The starting design is a 79-residue helical minibinder that lies across the β-strands and neighbouring loops of an AA1-like domain-containing protein from Penicillium.

Target sequence: MHFTSFSLLALATTSLAGPVKRSESFQVQHFSAALYSNNTLGTLAFTVHDPTAHVGDACYLSWNPSGEIQPGIEMNKCAHNKFQFGFRYGLGSIENFTLDLQRVNSTQIAYQVVAAQATDSKWKCTQNPDAATKERCEYVGILDINV

Starting binder: MFKELFEPLLDEDAKKFKNAAYRIYKKIIKLLKEAGGDKKLVKELEKAAEKFKNAKADKETILKHLEKIDEILEEIVAQ

The predicted pose of the binder on its target:
């Protein structure tokens, strides 16, 4: 009986500290999507940062817009396996979609409607911006996604 | 696009993000082969991607390779 209640005080202190701090937002930058002119390649990419956890990742997707398999709800791991993402209602258009975004080891799924037609939208889409590109959309600035 | 995506990340960990970019280009090359892309240009893209894989992992070298790869890719998809 030489061990004191010190271990119990540590547990009580942990309980009094409340829950572990949770992420409140994800910061998305360099967000773009493109459909290329010969309809064989689509791309979507962004960088993401969780400022609470101090982690970042690069997220990227390529697909064949004329193919049988199209991007959907299934999550795609980002380059360093810190984040994953998907499209809640599919990626039928790069102009309008709902992005699901999640830390890989988290139960929290953040989502964001991205729509070129929304009032004051920062998702800017251009038809035929160059010879290689049928359509390109880019987000102006930083997209903050609430978790 | 890929140059702009990776440029800020290269200051953090050039080798890690170089390897990530290489994996992305391998996926694109596979898609273009399956779609029946121009065989000569797809081979040029493959060679450029392998040179990039073997390149020094410093920011200036990486960005130069990404720029070359993006030029070839744009030619392939501009049909």
């Amino acid at each position: 009986m030489h061990f004191t209640s010190f271990s119990l005080l540590a547990l009580a202190t942990t309980s009094l500290a409340g829950p572990v701090k949770r992420s409140e937002s994800f910061q998305v930058q360099h967000f773009s999507a493109a459909l290329y002119s010969n309809n064989t390649l689509g791309t979507l990419a962004f960088t993401v940062h969780d400022p609470t956890a101090h982690v970042g990742d690069a997220c990227y997707l390529s697909w064949n817009p004329s193919g049988e398999i199209q991007p959907g709800i299934e999550m795609n791991k980002c380059a360093h396996n810190k984040f994953q993402f998907g499209f809640r209602y599919g990626l039928g258009s790069i102009e309008n979609f709902t992005l699901d975004l999640q830390r890989v080891n988290s139960t929290q799924i953040a989502y964001q409607v991205v729509a070129a037609q929304a009032t004051d939208s920062k998702w800017k889409c251009t038809q035929n911006p160059d010879a290689a590109t049928k359509e390109r959309c880019e987000y102006v600035g930083i997209l903050d996604i609430n978790v | 696009m890929f140059k702009e995506l990776f440029e800020p990340l290269l200051d953090e960990d050039a080798k890690k993000f170089k390897n990530a970019a290489y994996r992305i280009y391998k996926k694109i090359i596979k898609l273009l082969k399956e779609a029946g892309g121009d065989k000569k240009l797809v081979k040029e893209l493959e060679k450029a991607a392998e040179k990039f894989k073997n390149a020094k992992a410093d920011k200036e070298t990486i960005l130069k390779h990404l720029e070359k790869i993006d030029e070839i890719l744009e030619e392939i998809v501009a049909q």

Binder Phe2, Leu5 and Leu9 rest on the strands. From helix 2, Ile24 and Ile28 meet target Tyr60, Leu31 covers target Ser62 and Trp63, and Lys16 and Phe17 lean on target His80. In helix 4, Val77 sits against target Tyr36 and Leu41 and makes a backbone hydrogen bond with target Asn38.

All structures and binding changes here are computed predictions, not measurements. Each mutant is built from and compared with the incumbent, the best design so far. Residues belong to the binder unless marked as the target's.

Pro8Lys leaves predicted binding about the same, so the start remains the incumbent. Proline touches target His30, whereas lysine finds no lasting partner. The binder shifts, taking Leu9 off target Thr47 and Ala58 and bringing Phe17 against target Leu8 and Leu11, changes that may offset each other.

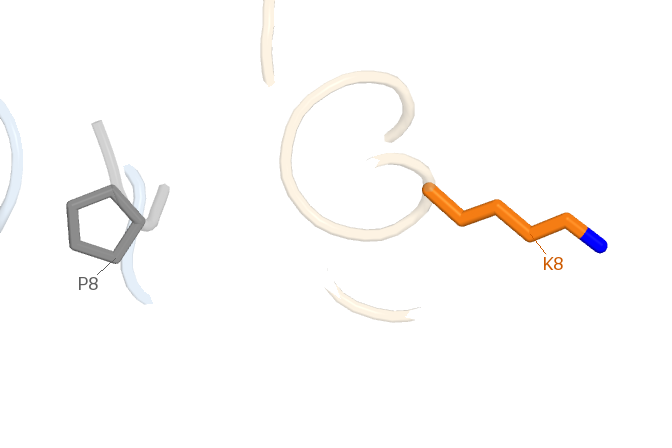
Pro8Lys, with the old binder overlaid on the new pose, has the old side chain in gray and the new in orange; target residues, blue in close-ups, are too distant to appear. The close-ups each come from a single predicted structure, whose polar contacts are dashed; the text goes by what most predictions agree on, which may be fewer bonds.

Ile28Arg is expected to hurt greatly. Isoleucine lies against target Leu41 and Tyr60, but the arginine mutant cannot be placed reliably. This hydrophobic patch probably has no way to accommodate a long, charged side chain.

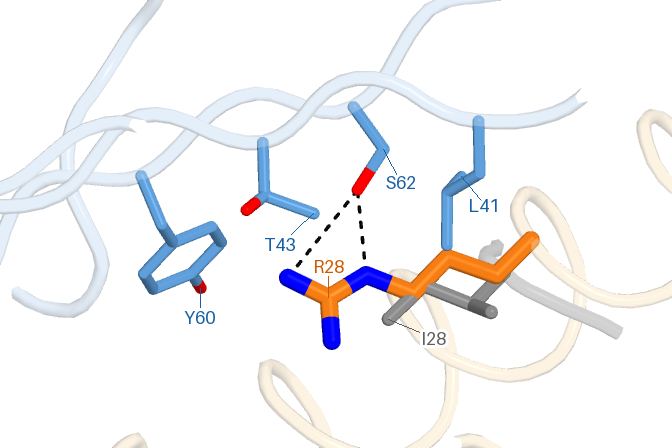
Ile28Arg beside target Leu41, Thr43, Tyr60 and Ser62.

Lys16Ile/Leu31Lys/Ala78Leu is a poorer predicted binder. The original residues touch target His80, Ser62 and Trp63, and Ala132, respectively; the mutant's placement is uncertain. Putting a charge where Leu31 covers the strand is a plausible cause, though the swaps cannot be separated.

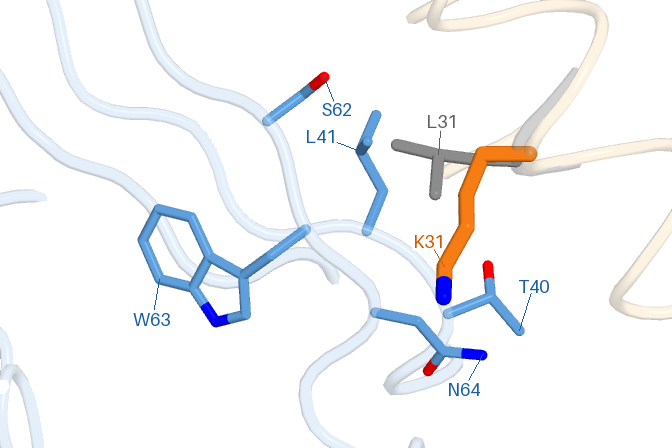
Leu31Lys, overlaid on the earlier pose, near target Ser62 and Trp63.

With Phe2Arg/Phe17Ile/Gln79Glu, the modelled interaction gets stronger, making this the incumbent. Position 2 trades packing against target Thr43 and Tyr60 for a salt bridge to target Glu138. Ile17 reaches target Ala79 as well as His80, while position 79 still only grazes target Asn38. The binder also shifts, bringing Leu5 onto target Tyr60. Either the charge pairing or the new seating could contribute.

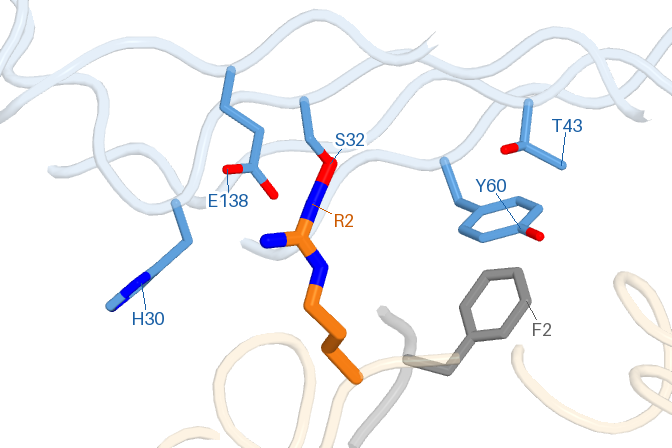
Phe2Arg with target Thr43, Tyr60 and Glu138.

Leu5Phe brings a predicted gain and is carried forward. Both residues touch target Ala45, Phe46 and Tyr60, but the ring meets target Thr47 in place of Ala58. A broad aromatic face probably covers this stretch of sheet more fully. Elsewhere, Arg2 gains a hydrogen bond to target Tyr36, and Leu73 reaches target Leu41.

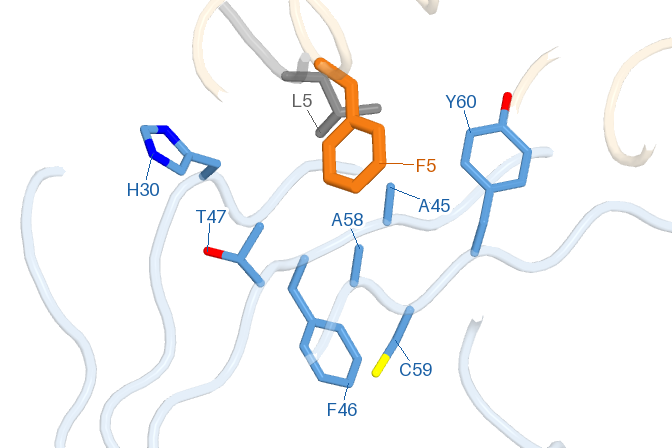
Leu5Phe, with the old binder overlaid on the new pose, among target Ala45, Phe46, Thr47 and Tyr60.

Phe5Tyr/Ala78Thr/Glu79Gln comes out behind in the prediction. Tyr5 hydrogen-bonds to the backbone of target Phe46 and Cys59 but leaves target Tyr60. Thr78 loosens the contact with target Ala132, and position 79 stays marginal. New hydrogen bonds need not repay lost packing, since polar groups must shed water to form them.

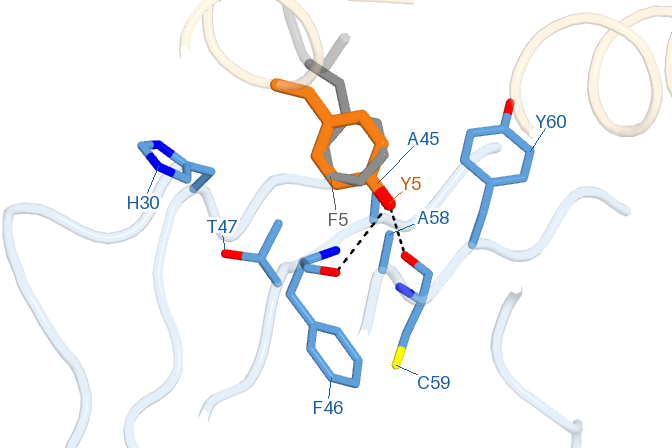
Phe5Tyr near target Phe46, Cys59 and Tyr60.

Ile28Leu causes a large predicted loss. Isoleucine rests on target Leu41, whereas leucine only brushes it and target Tyr60 and Ser62. The binder shifts, and Phe5 loses target Tyr60. Because these side chains are isomers, the result suggests that the position of the branch matters here, beyond hydrophobicity alone.

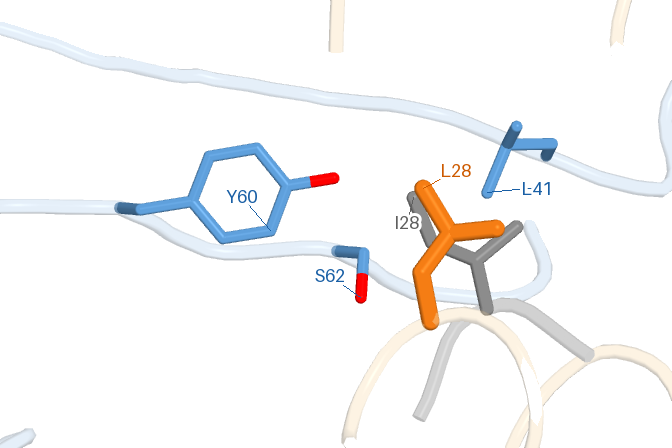
Ile28Leu beside target Leu41, Tyr60 and Ser62.

Ile17Leu/Arg23Leu/Leu31Phe is a far poorer predicted binder. No dependable arrangement emerges for the complex. In the incumbent, Ile17 and Arg23 hardly reach the target, while Leu31 lies on target Ser62 and Trp63, so a bulky ring at 31 is a reasonable but unproven suspect.

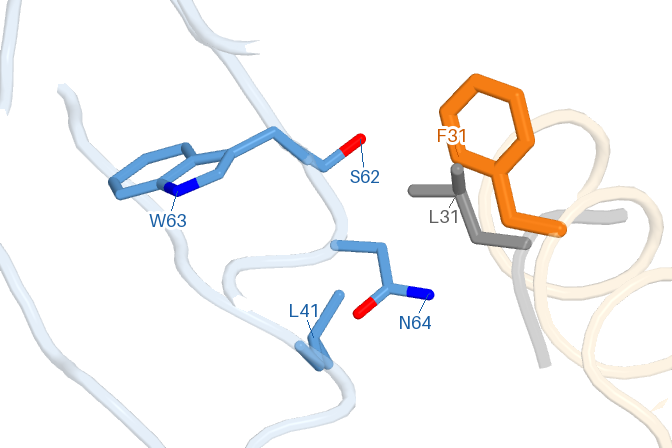
Leu31Phe, superimposed on the earlier pose, near target Ser62, Trp63 and Asn64.

Arg2Phe/Lys16Glu/Val77Leu makes the modelled interaction much weaker. Phe2 touches target Tyr60 but lacks arginine's hydrogen bond to target Tyr36, and Glu16 stays against target His80. Leu77 keeps valine's packing partners yet loses the backbone bond to target Asn38. The missing hydrogen bonds may share the blame.

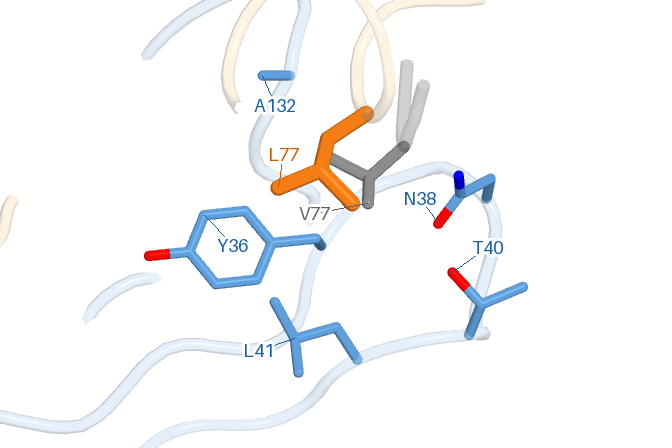
Val77Leu with target Tyr36, Asn38 and Leu41.

Ile24Leu/Leu31Ile/Glu79Tyr falls far behind in the prediction. Leu24 still meets target Tyr60, Ile31 adds target Asn64 to the existing partners, and Tyr79 remains peripheral. These contacts explain little, although the binder moves and Phe5 again parts from target Tyr60.

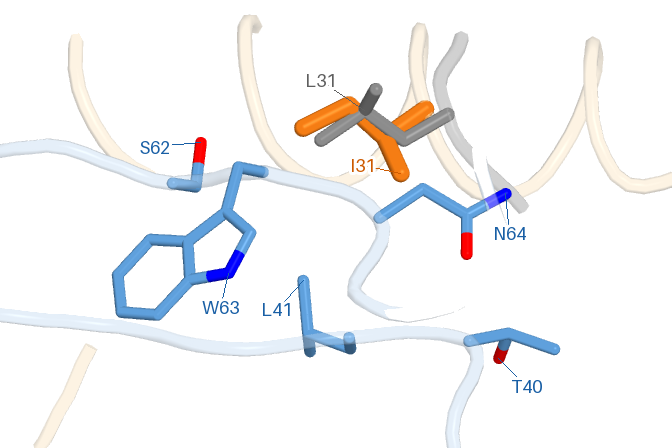
Leu31Ile beside target Ser62, Trp63 and Asn64.

Arg2Tyr/Ile24Phe/Ala78Asn is expected to hurt badly. Locally it looks sound: Tyr2 hydrogen-bonds to target Thr43 as well as Tyr36, Phe24 keeps target Tyr60, and Asn78 adds target Ala131. However, Phe5, Leu73 and Glu74 lose target Tyr60, Leu41 and Ala132, respectively. The new side chains may keep other parts of the binder from settling.

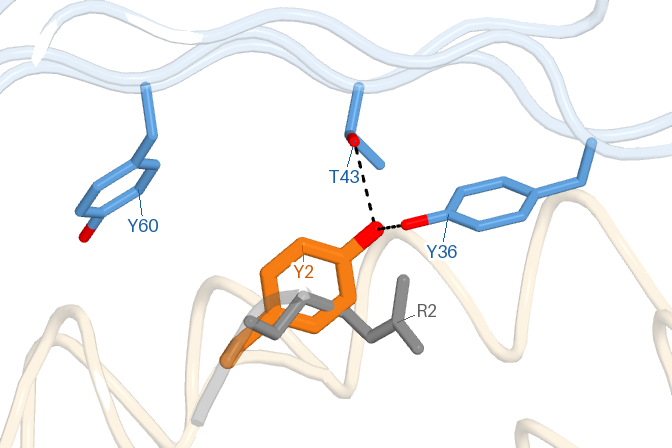
Arg2Tyr with target Tyr36, Thr43 and Tyr60.

For Met1Tyr/Leu73Met/Ala78Trp, the predicted loss is large. Beforehand, Met1 skims target Tyr36 and Arg136, Leu73 meets target Leu41, and Ala78 meets target Ala132. Tryptophan might overfill alanine's space, but without a trustworthy pose the cause stays open.

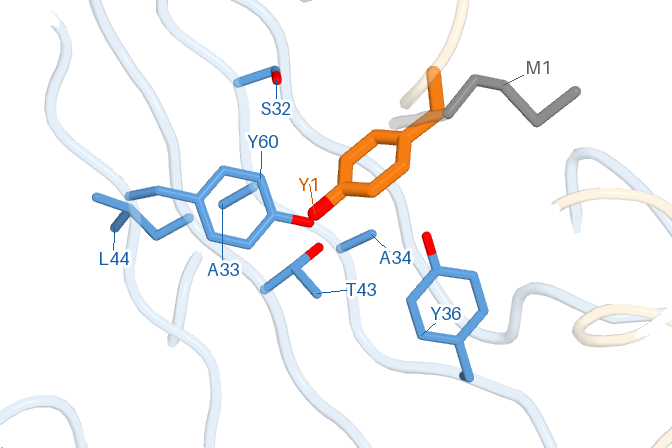
Met1Tyr, overlaid on the earlier pose, near target Tyr36, Thr43 and Tyr60.

Leu9Glu sharply weakens the modelled interaction. Leucine lies against target Thr47, and with glutamate the binder has no well-defined seat. The likely cost is replacing nonpolar packing with a carboxylate that prefers water.

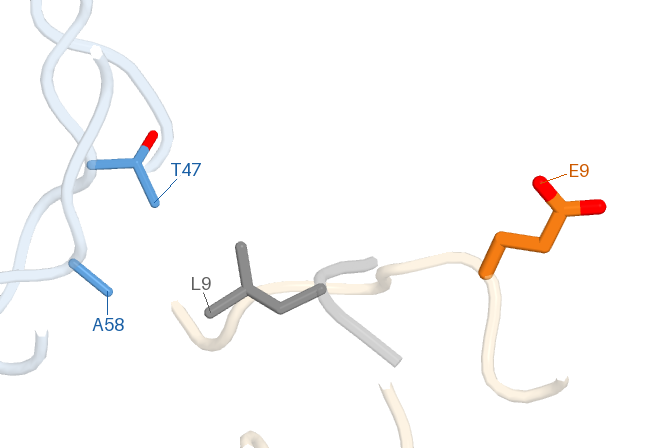
Leu9Glu, superimposed on the earlier pose, beside target Thr47 and Ala58.

Leu9Met/Ile24Lys/Leu31Tyr is a much poorer predicted binder. The swaps replace branched aliphatic residues on target Thr47, Tyr60 and Trp63 together, and the docking becomes uncertain. Charge at 24 and bulk at 31 are both plausible liabilities.

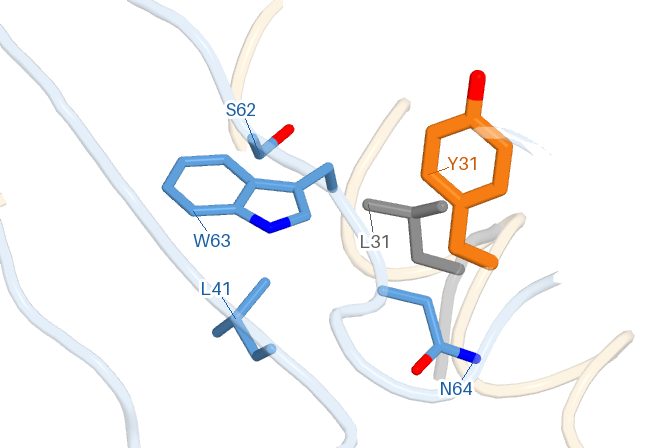
Leu31Tyr, overlaid on the earlier pose, near target Leu41, Ser62 and Trp63.

Val77Leu alone is expected to hurt. Contact with target Tyr36 and Leu41 survives, but the backbone bond to target Asn38 disappears, and Leu73 leaves target Leu41. The longer side chain probably holds the backbones apart. The loss is smaller than with Arg2Phe/Lys16Glu/Val77Leu, implying an added cost from one or both companion swaps.

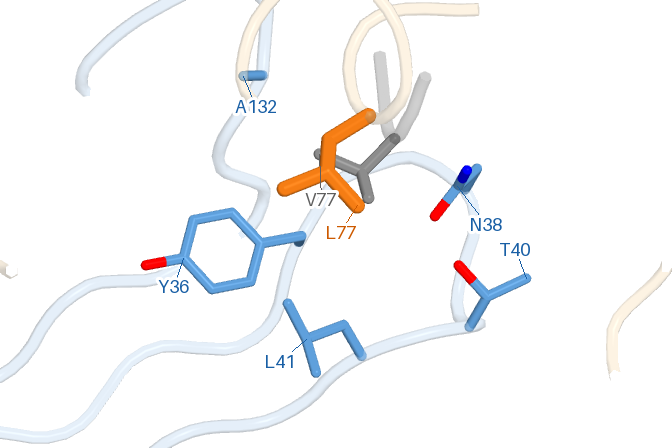
Val77Leu among target Tyr36, Asn38, Thr40 and Leu41.

Lys16Phe comes out ahead in the prediction and becomes the incumbent. Lysine touches only target His80, while phenylalanine also covers target Ala79, and Leu9 regains target Ala58. A flat ring likely suits the loop's methyl group and imidazole better than a flexible, charged chain does.

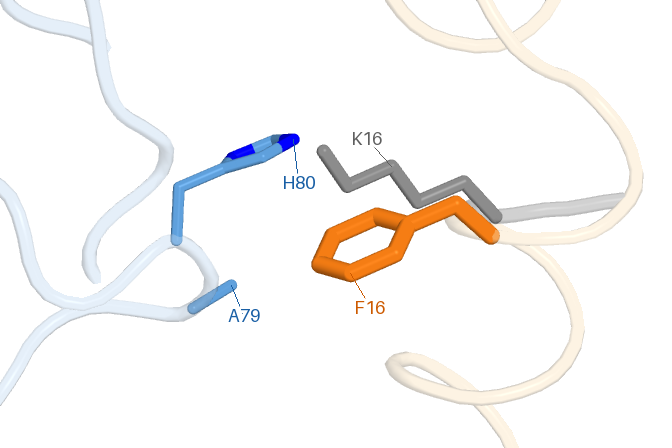
Lys16Phe beside target Ala79 and His80.

Leu9Ile/Phe16Asn/Val77Ser gives a large predicted loss. The old residues engage separate patches around target Thr47, His80 and Tyr36, and the mutant cannot be positioned with confidence. Small polar residues at 16 and 77 probably sacrifice hydrophobic coverage, though altered branching at 9 could also matter.

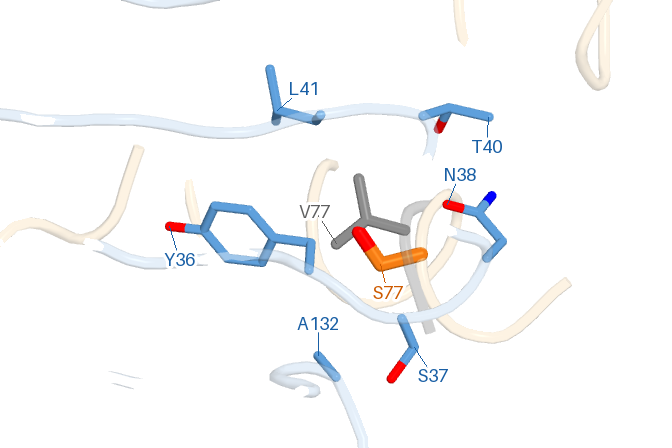
Val77Ser, superimposed on the earlier pose, near target Tyr36, Asn38 and Leu41.

Arg2Val/Ile17Tyr/Ile24Val is a better predicted binder and takes over as incumbent. Val2 gives up the hydrogen bond to target Tyr36 and only grazes target Tyr60, which Val24 still contacts and Phe6 now reaches. Where Ile17 scarcely met target His80, Tyr17 hydrogen-bonds to it and rests on target Ala58. Tyrosine's combination of ring and hydroxyl is an appealing explanation, but no mutant isolates it.

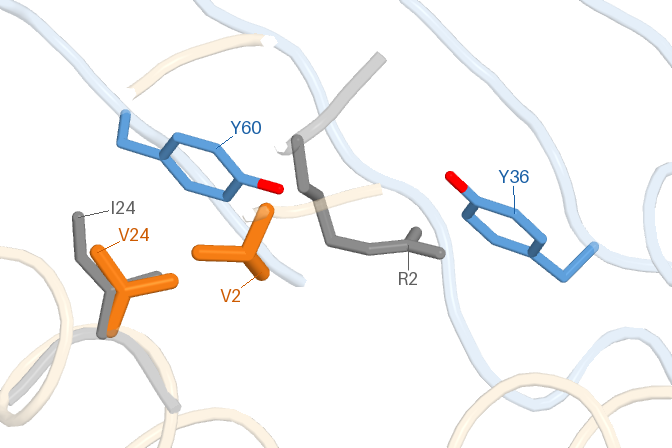
Arg2Val and Ile24Val with target Tyr36 and Tyr60.

With Phe5Leu/Phe16Glu/Tyr17Phe, the modelled interaction gets far weaker. Leu5 retains target Ala45 and Tyr60 but loses target Phe46, Thr47 and Ala58. Glu16 hydrogen-bonds to target His80 while leaving target Ala79, and Phe17 loses target Ala58 and the hydroxyl's bond to target His80. Reduced aromatic coverage fits the earlier single swaps at 5 and 16, although each swap's share is unknown.

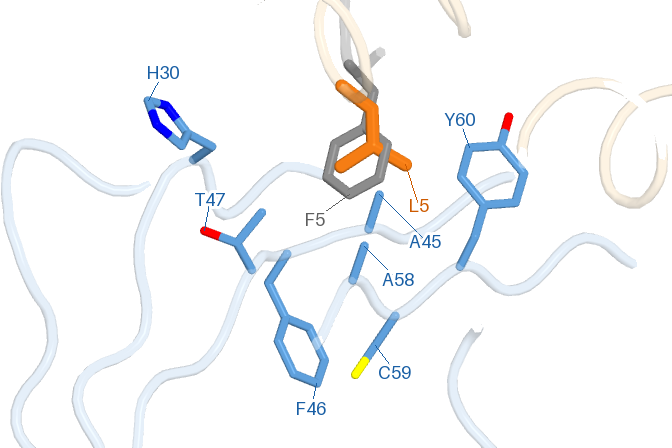
Phe5Leu among target Ala45, Phe46, Thr47, Ala58 and Tyr60.

The best design overall carries Phe2Val/Leu5Phe/Lys16Phe/Phe17Tyr/Ile24Val/Gln79Glu. It is a far better predicted binder than the start, with a confidently modelled interface.

Final binder: MVKEFFEPLLDEDAKFYKNAAYRVYKKIIKLLKEAGGDKKLVKELEKAAEKFKNAKADKETILKHLEKIDEILEEIVAE

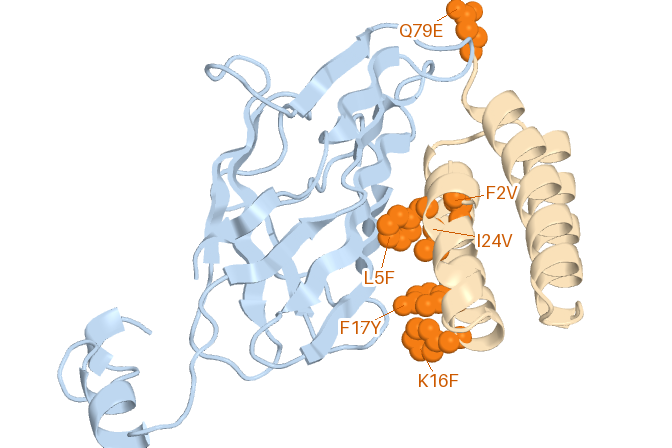
The whole final complex, with the target pale blue, the binder pale orange and side chains that differ from the start as orange spheres.

Against this target, the predictions favor aromatic coverage around closely fitted aliphatic residues. Single swaps support Phe5 on the strands around target Ala45 and Tyr60, and Phe16 against target Ala79 and His80. Tyr17 also appears to suit that loop, though its evidence comes from combined swaps. The favored aliphatic residues are Leu9 on target Thr47, Ile28 on target Leu41, and Val77, which allows backbone pairing with target Ser37 and Asn38. Less directly, the predictions support valine or isoleucine at 24 and leucine at 31, while positions 2 and 79 need little target contact.

They disfavor glutamate at 9, arginine at 28, and even the seemingly conservative leucine at 28 or 77. Charged or aromatic residues at 24 and 31 are also best avoided, with the caution that these appear only alongside other swaps.